Mutating a minibinder against a Gracilibacteria methyltransferase domain

Target sequence: MTKFFWKYNFSMNQNFLQQYLQKLKKSGIERKIPNISEENAYFIGKVLCDKNPKNILEIGTANGFSALSFHYELLKNTKNPDKIANIFTIEYAWNAHIEATEHFKNCKIKNIFPIWGDAKKILPSLADHFFDVVYIDAMKKEYLDYFLLSLSKTKKDAIFIIDDVEKFAHKMQNFYSFLHEKNIAYQLEKTDLDDSIMIIERKNITL

Starting binder, 78 residues: DDDDFWDAFYSFLNGDRSPRSFRDLLDLLDARGDEAERRLPDGSVYRLKASDNFIFIQYTPGPDSDESSIAVLLLNDD

In silico complex, binder last:
Amino acid sequence: MTKFFWKYNFSMNQNFLQQYLQKLKKSGIERKIPNISEENAYFIGKVLCDKNPKNILEIGTANGFSALSFHYELLKNTKNPDKIANIFTIEYAWNAHIEATEHFKNCKIKNIFPIWGDAKKILPSLADHFFDVVYIDAMKKEYLDYFLLSLSKTKKDAIFIIDDVEKFAHKMQNFYSFLHEKNIAYQLEKTDLDDSIMIIERKNITL
Amino acid sequence: DDDDFWDAFYSFLNGDRSPRSFRDLLDLLDARGDEAERRLPDGSVYRLKASDNFIFIQYTPGPDSDESSIAVLLLNDD
């Protein structure tokens, strides 16, 4: 593998990416796309920087705003841009997948890997023990399925970051019941402007 | 030439997955800019993208297929 290729991956100007994200956020508000808030993107970005992951799995690409936001936060805070985390992101909706892919291309980002498909069918084919972080922000009624299917794909010290968990708790009763039944510990983080984010540490899971 | 690359890719997938063959495929991908795409007659698509320690392979079925998309990571260090 050549050093020229990794240097090409990180040639994007931070100012361009910041401006791109601002345009995408404004467009999302106008189109009523339920993107994460700036406060949640910043909070999750800080969690990611503290974790210093190599590989991140996102379930729910939507139009790509969160993946780009996470990349931007990692890029701002990295001491080693040659080793910035990869983001693998799964989207069910074709039109959203195509839009997100175009945004990643426009920003010249080489370490975001958009995947079109049903996450429940994609996850089994991914590498075992590969991901340091799993971010879930997709169909609420399937969160338990996503969580269970991704367990074997994570490293022992991985974390799960799960969005929208209090506002939509009524749509994920099976997920909460499973966590309770298996005594799986989790942390809830509330924000002033958005729903709660759940954090689960893989090391606390004994199944 | 392009056929030679895709023949090497299919041979790798179907049989010879040695560390040498993995490095050979990485070198062929590097010569193509670390990306490759092939659309098949039935409308399905293979997309390959290389990184330092893995090859990412995506298969997207054609519009008339009931198959599911597949995403595979082939690791250098296994």

The target is a methyltransferase domain-containing protein from an unclassified Candidatus Gracilibacteria organism, possibly shown as just one domain. The site centres on its strand residues F88, F113, I115 and W116, flanked by a helix bearing K121, I122 and S125 and a loop bearing A127 and F130. The binder meets this largely hydrophobic surface with its second, third and fourth strands and a connecting loop.

Every structure and outcome here comes from computation rather than experiment. Each variant is made from, and compared with, the best design so far, called the parent. Mutations are always in the binder.

Variant 1. S68D changes a loop serine that only grazes the target's K121. The result is a probable improvement. The aspartate lies against K121 and forms a salt bridge with it, so pairing opposite charges likely turns a marginal contact into a useful one. S68D is carried forward.

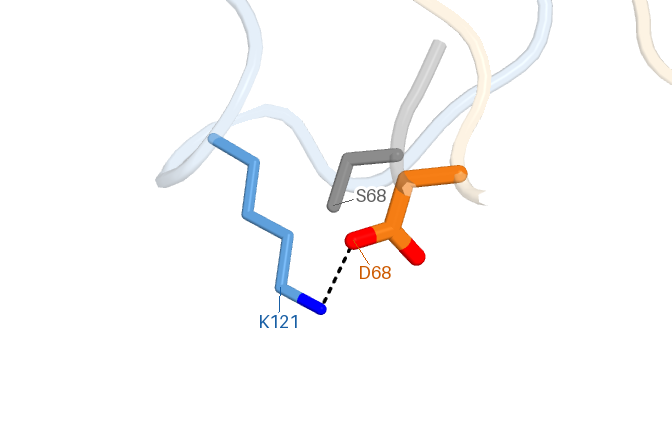
S68D beside K121, with the old side chain in gray, the new one in orange and the target in blue. These views use one predicted model apiece and draw its polar contacts as dashes; the text follows the consensus of the predictions, so the two can differ.

Variant 2. D34F replaces a loop aspartate that has no lasting contact with the target. The predicted interaction suffers badly. The variant cannot be placed reliably on the target, and the contacts do not explain why. The parent stays.

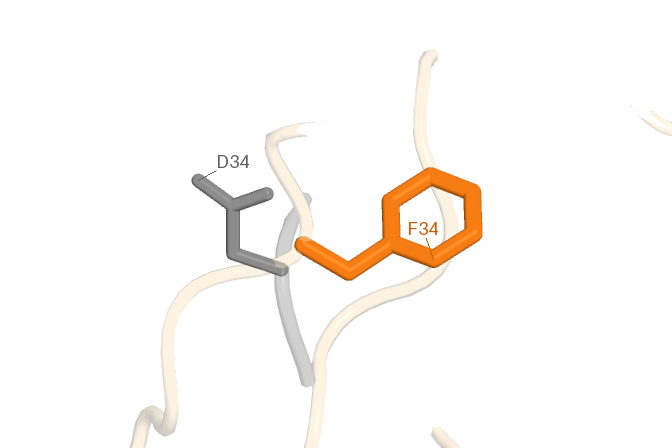
D34F, overlaid on the parent's pose, with no target residue near enough to draw.

Variant 3. E35D shortens a first-strand residue that makes no regular target contact, while S69L replaces a loop serine that touches the target's W116 and hydrogen-bonds to its backbone. The pair is predicted to fall far short of the parent and is dropped. No dependable binding arrangement emerges. Leucine may crowd the loop, but the two effects cannot be separated.

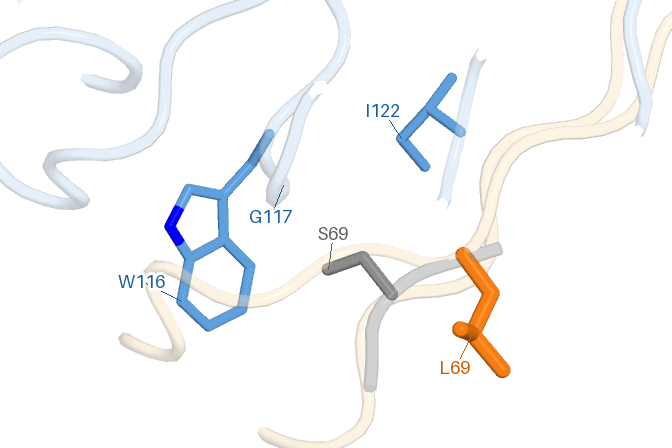
S69L, overlaid on the parent's pose, near the target's W116, G117 and I122.

Variant 4. S69M changes only that serine, the partner of the target's W116. This is a probable impairment, and serine stays. The binder's position is again uncertain, perhaps because a long side chain is hard to accommodate where the loop runs so close to the target's backbone.

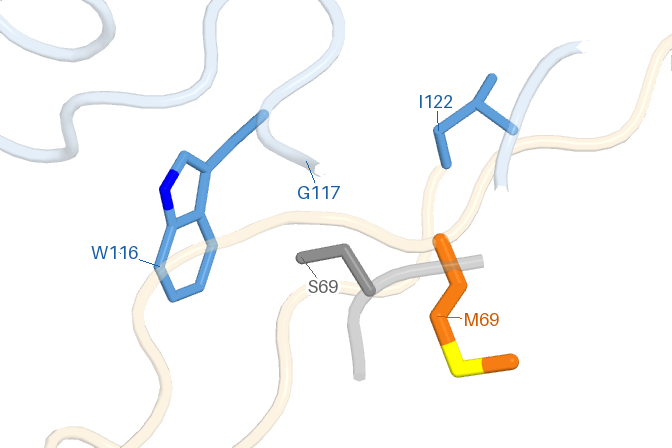
S69M, overlaid on the parent's pose, near the target's W116, G117 and I122.

Variant 5. A71S adds a hydroxyl to a fourth-strand alanine that rests on the target's I115 and I122 and has a backbone hydrogen bond to its S125. The modelled interaction suffers. Serine still touches both isoleucines, but the hydrogen bond disappears. A polar group probably sits poorly between these hydrocarbon side chains, and alanine is kept.

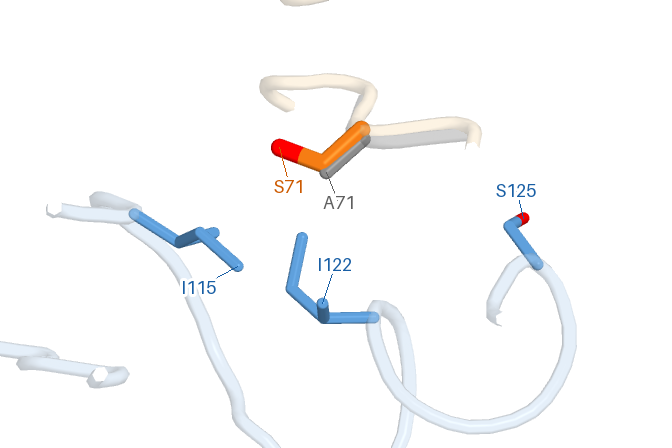
A71S with the target's I115, I122 and S125.

Variant 6. A71E changes the same alanine, and L73V shortens a fourth-strand leucine that contacts the target's F88, A127 and F130. The variant is expected to underperform the parent by a wide margin and is discarded. It finds no convincing placement. Glutamate may bury a charge among isoleucines, and valine may leave a gap, so either could be responsible.

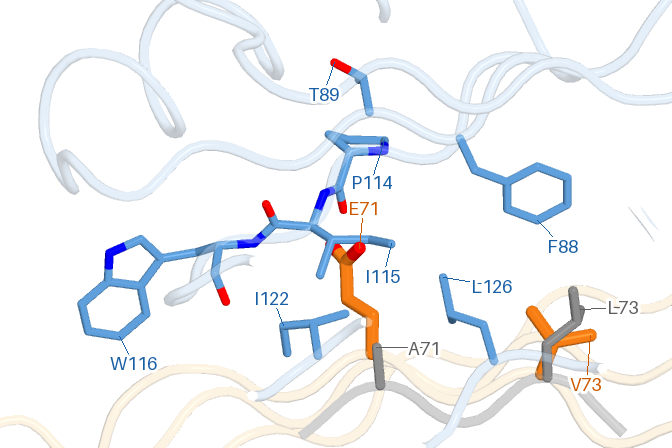
A71E and L73V, overlaid on the parent's pose, near the target's F88, I115, I122 and L126.

Variant 7. F54H alters a third-strand phenylalanine nestled among the target's N86, F88, F113 and F130. A large impairment is probable. No reliable complex is modelled. Histidine keeps a ring, but a smaller, more polar one, which likely makes a poor partner for the target's phenylalanines. The parent is unchanged.

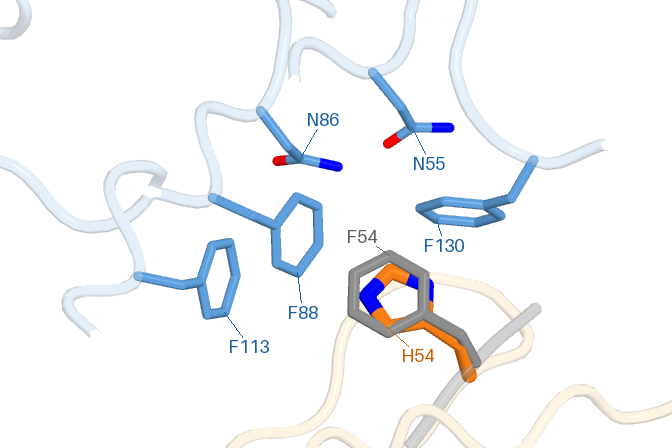
F54H with the target's N86, F88, F113 and F130.

Variant 8. S51R lengthens a second-strand serine that has no stable target contact. The interaction is predicted to benefit. Arginine hydrogen-bonds to the target's N86 and lies against its N111 and F113, while binder D52 also gains a hydrogen bond to N86. Its long stem and polar tip apparently reach surface that serine cannot. S51R joins the parent.

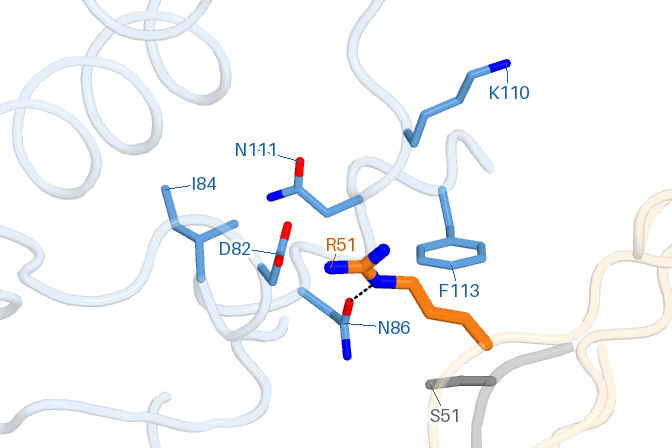
S51R with the target's N86, K110, N111 and F113.

Variant 9. D34F returns alongside N53D, both at loop positions without lasting target contacts. Together they are predicted to outperform the parent, and both are kept. Binder D53 forms a salt bridge with the target's K54, while F34 stays clear of the target. Binder R51 trades the target's N86 and N111 for a hydrogen bond to the K110 backbone, and binder D52 releases N86. The salt bridge is a plausible cause, though N53D is not tested alone. Comparison with variant 2 suggests that the effect of D34F depends on its background.

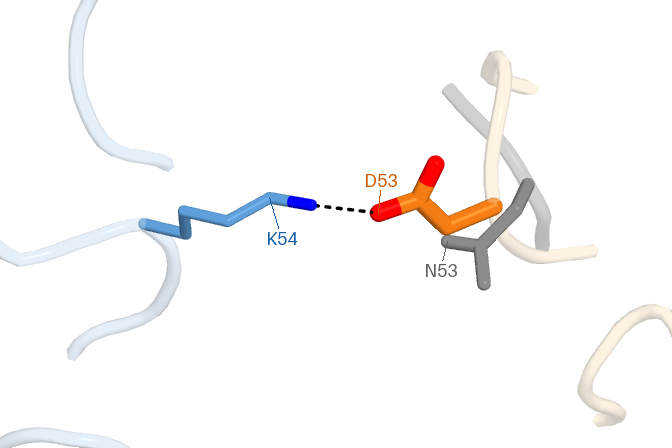
N53D beside the target's K54.

Variant 10. F54K puts lysine in place of the binder's phenylalanine among the target's N86, F88, F113 and F130. This is a probable severe impairment, and it is dropped. The binder has no trustworthy placement. As with histidine, the likely cost is losing a hydrophobic ring, here compounded by bringing a charge into the cluster.

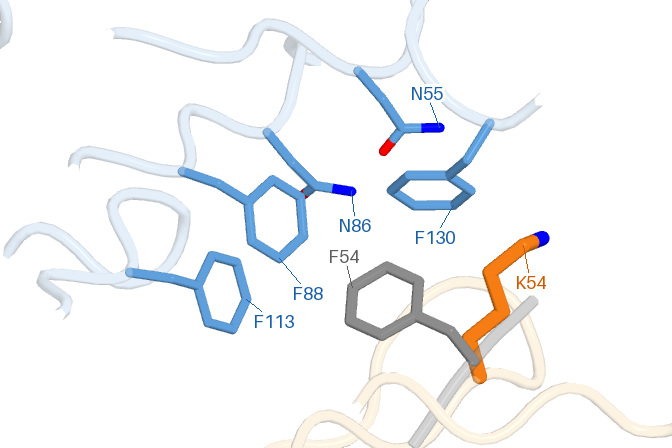
F54K with the target's N86, F88, F113 and F130.

Variant 11. S69N replaces the serine bonded to the target's W116 backbone, and L75P replaces a fourth-strand leucine touching the target's A127 and F130. The predicted interaction suffers, so neither is kept. Asparagine preserves the hydrogen bond and touches W116, and proline retains both of leucine's partners, but binder P61 loses contact with W116. Proline, lacking a backbone NH, may distort the strand, although its share is unknown.

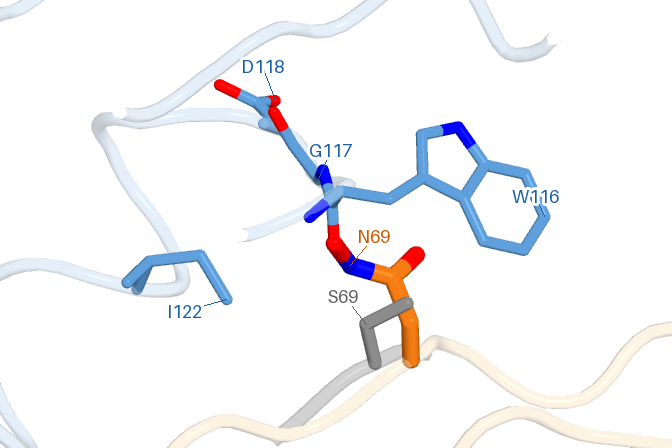
S69N with the target's W116, G117, D118 and I122.

Variant 12. E35Q neutralizes a glutamate that now brushes the target's K110, and L73Y enlarges the leucine set among the target's F88, L126, A127 and F130. The pair ranks far below the parent in the predictions and is discarded. No credible arrangement is found. Tyrosine may be too bulky or polar for this hollow, though the lost charge could also matter.

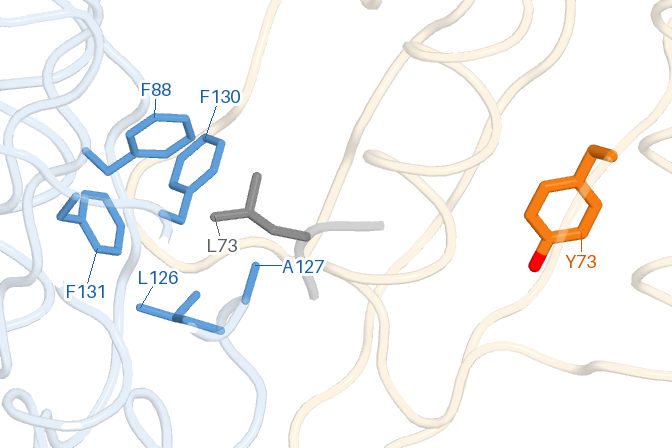
L73Y, overlaid on the parent's pose, among the target's F88, L126, A127, F130 and F131.

Variant 13. S69P replaces the serine bonded to the target's W116 backbone, and L74A trims a fourth-strand leucine with no regular target contact. The outcome is a probable improvement, and both are retained. Proline rests against W116 without the hydrogen bond, and A74 remains out of contact. Binder K49 takes over from R51 in bonding to the target's K110 backbone, while binder R51 and D52 regain the target's N86. Compact proline may steady the loop, but neither mutation can be credited alone. The serine's hydrogen bond is evidently dispensable here.

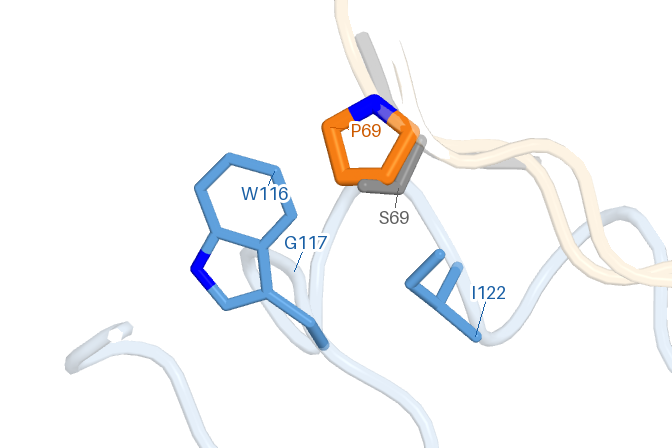
S69P with the target's W116, G117 and I122.

Variant 14. L75S shrinks the leucine touching the target's A127 and F130. The modelled interaction benefits, and S75 is kept. Serine touches only F130, but the binder shifts: its L73 reaches the target's F131 and forms a backbone-to-backbone hydrogen bond with A127. Binder R51 again replaces K49 at the target's K110 backbone, and the bonds to N86 are lost. A small side chain that, unlike proline, leaves the backbone free may let the strand settle closer.

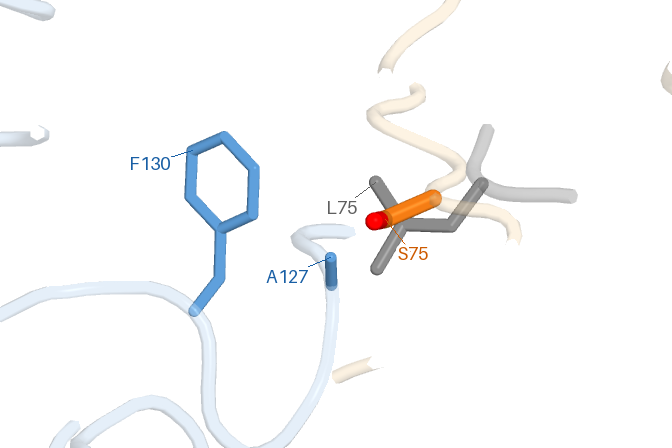
L75S with the target's A127 and F130.

Variant 15. R51I replaces the arginine that bonds to the target's K110 backbone and lies against its F113. The variant is predicted to trail the parent badly, so arginine stays. Isoleucine touches the target's F88 and F113 but cannot supply that hydrogen bond. Binder F54 leaves the target's N86 and F88 and gains A127, and the salt bridge to the target's K54 passes from binder D53 to D52. The new hydrophobic contact seems to come at the cost of both a polar anchor and F54's seating.

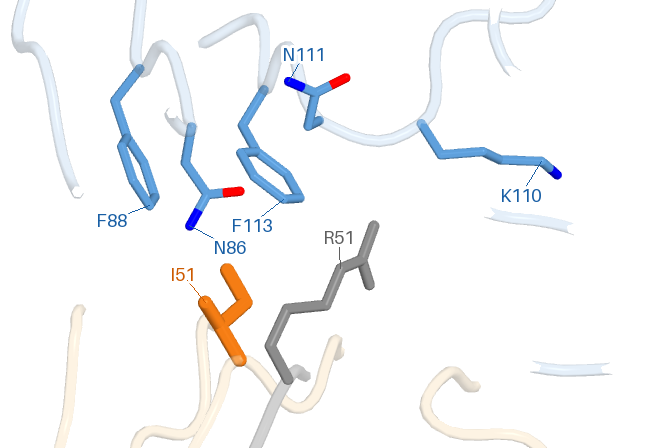
R51I with the target's N86, F88, K110 and F113.

Variant 16. F56L reduces a third-strand phenylalanine touching the target's F88, F113 and I115, and E67L changes a loop glutamate with no lasting target contact. This is a probable improvement, and both are carried forward. L56 keeps F113 and I115, while L67 makes no stable contact. Binder Q58 moves its hydrogen bond from the backbone of the target's P114 to that of W116, and binder P69 gains the target's G117. Binder F54 and T60 lose the target's N86 and W94, respectively. Less bulk may let the strand reseat, though removing the glutamate could contribute too.

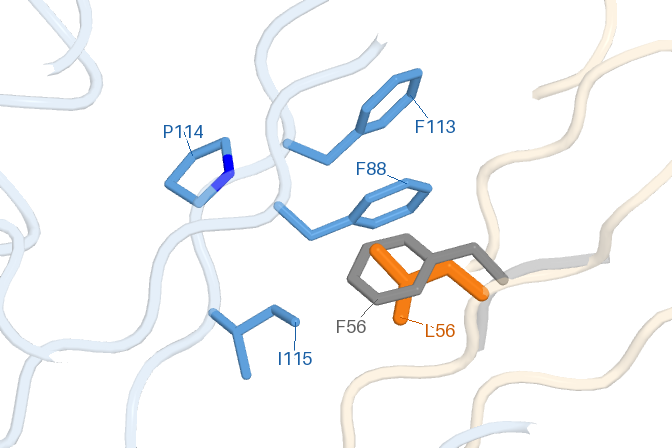
F56L with the target's F88, F113, P114 and I115.

Variant 17. K49G removes a second-strand side chain lying against the target's F113, and F54Q replaces the ring among the target's F88, F113 and F130. The interaction is expected to suffer greatly, and both are dropped. The binder cannot be positioned with any certainty. This fits the earlier polar replacements of binder F54, although glycine may also loosen its strand.

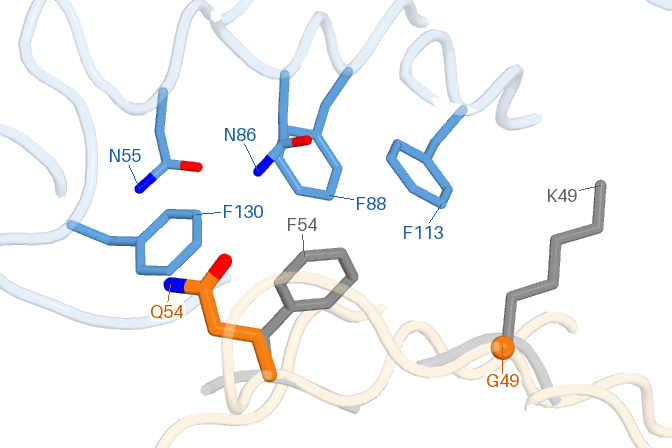
K49G and F54Q, overlaid on the parent's pose, near the target's F88, F113 and F130.

Variant 18. Q58I replaces the third-strand glutamine bonded to the target's W116 backbone. It is predicted to underperform the parent and is not kept. Isoleucine only skims the target's P114 and I115. Binder P61 gains the target's W116, and contact with its I115 passes from binder L56 to A71. Exposed target backbone probably needs the polar partner that glutamine provides.

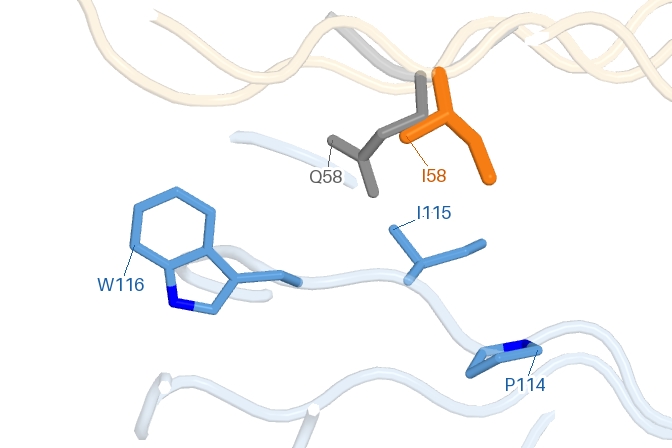
Q58I with the target's P114, I115 and W116.

The best design overall is variant 16, carrying D34F, S51R, N53D, F56L, E67L, S68D, S69P, L74A and L75S. It is predicted to be far better than the starting binder, with a confidently modelled interface.

Final sequence: DDDDFWDAFYSFLNGDRSPRSFRDLLDLLDARGFEAERRLPDGSVYRLKARDDFILIQYTPGPDSDLDPIAVLASNDD

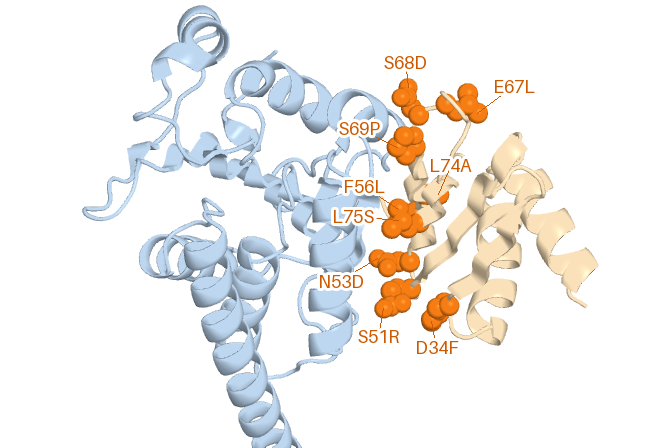
The final complex, with the target in pale blue, the binder in pale orange and side chains that differ from the start as orange spheres.

The predictions favor a closely fitted hydrophobic centre. Binder F54 sits among the target's F88, F113 and F130, with binder L56 against F113 and I115 and A71 against I122. Binder L73 fills the hollow formed by the target's F88, L126, A127, F130 and F131, and its backbone pairs with that of S125 and A127. Compact residues are favored nearby: proline at binder position 69, over the target's W116, and serine at 75, beside its F130.

Around this centre, the predictions favor polar side chains with specific partners. Binder D68 and D53 pair with the target's K121 and K54, while binder R51 and Q58 hydrogen-bond to the backbone of its K110 and W116. They disfavor polar or charged residues at binder positions 54 and 71, long hydrophobic side chains at 69, and isoleucine in place of the hydrogen-bonding residues at 51 and 58. Replacing L73 also looks risky, although it is only tested alongside other mutations.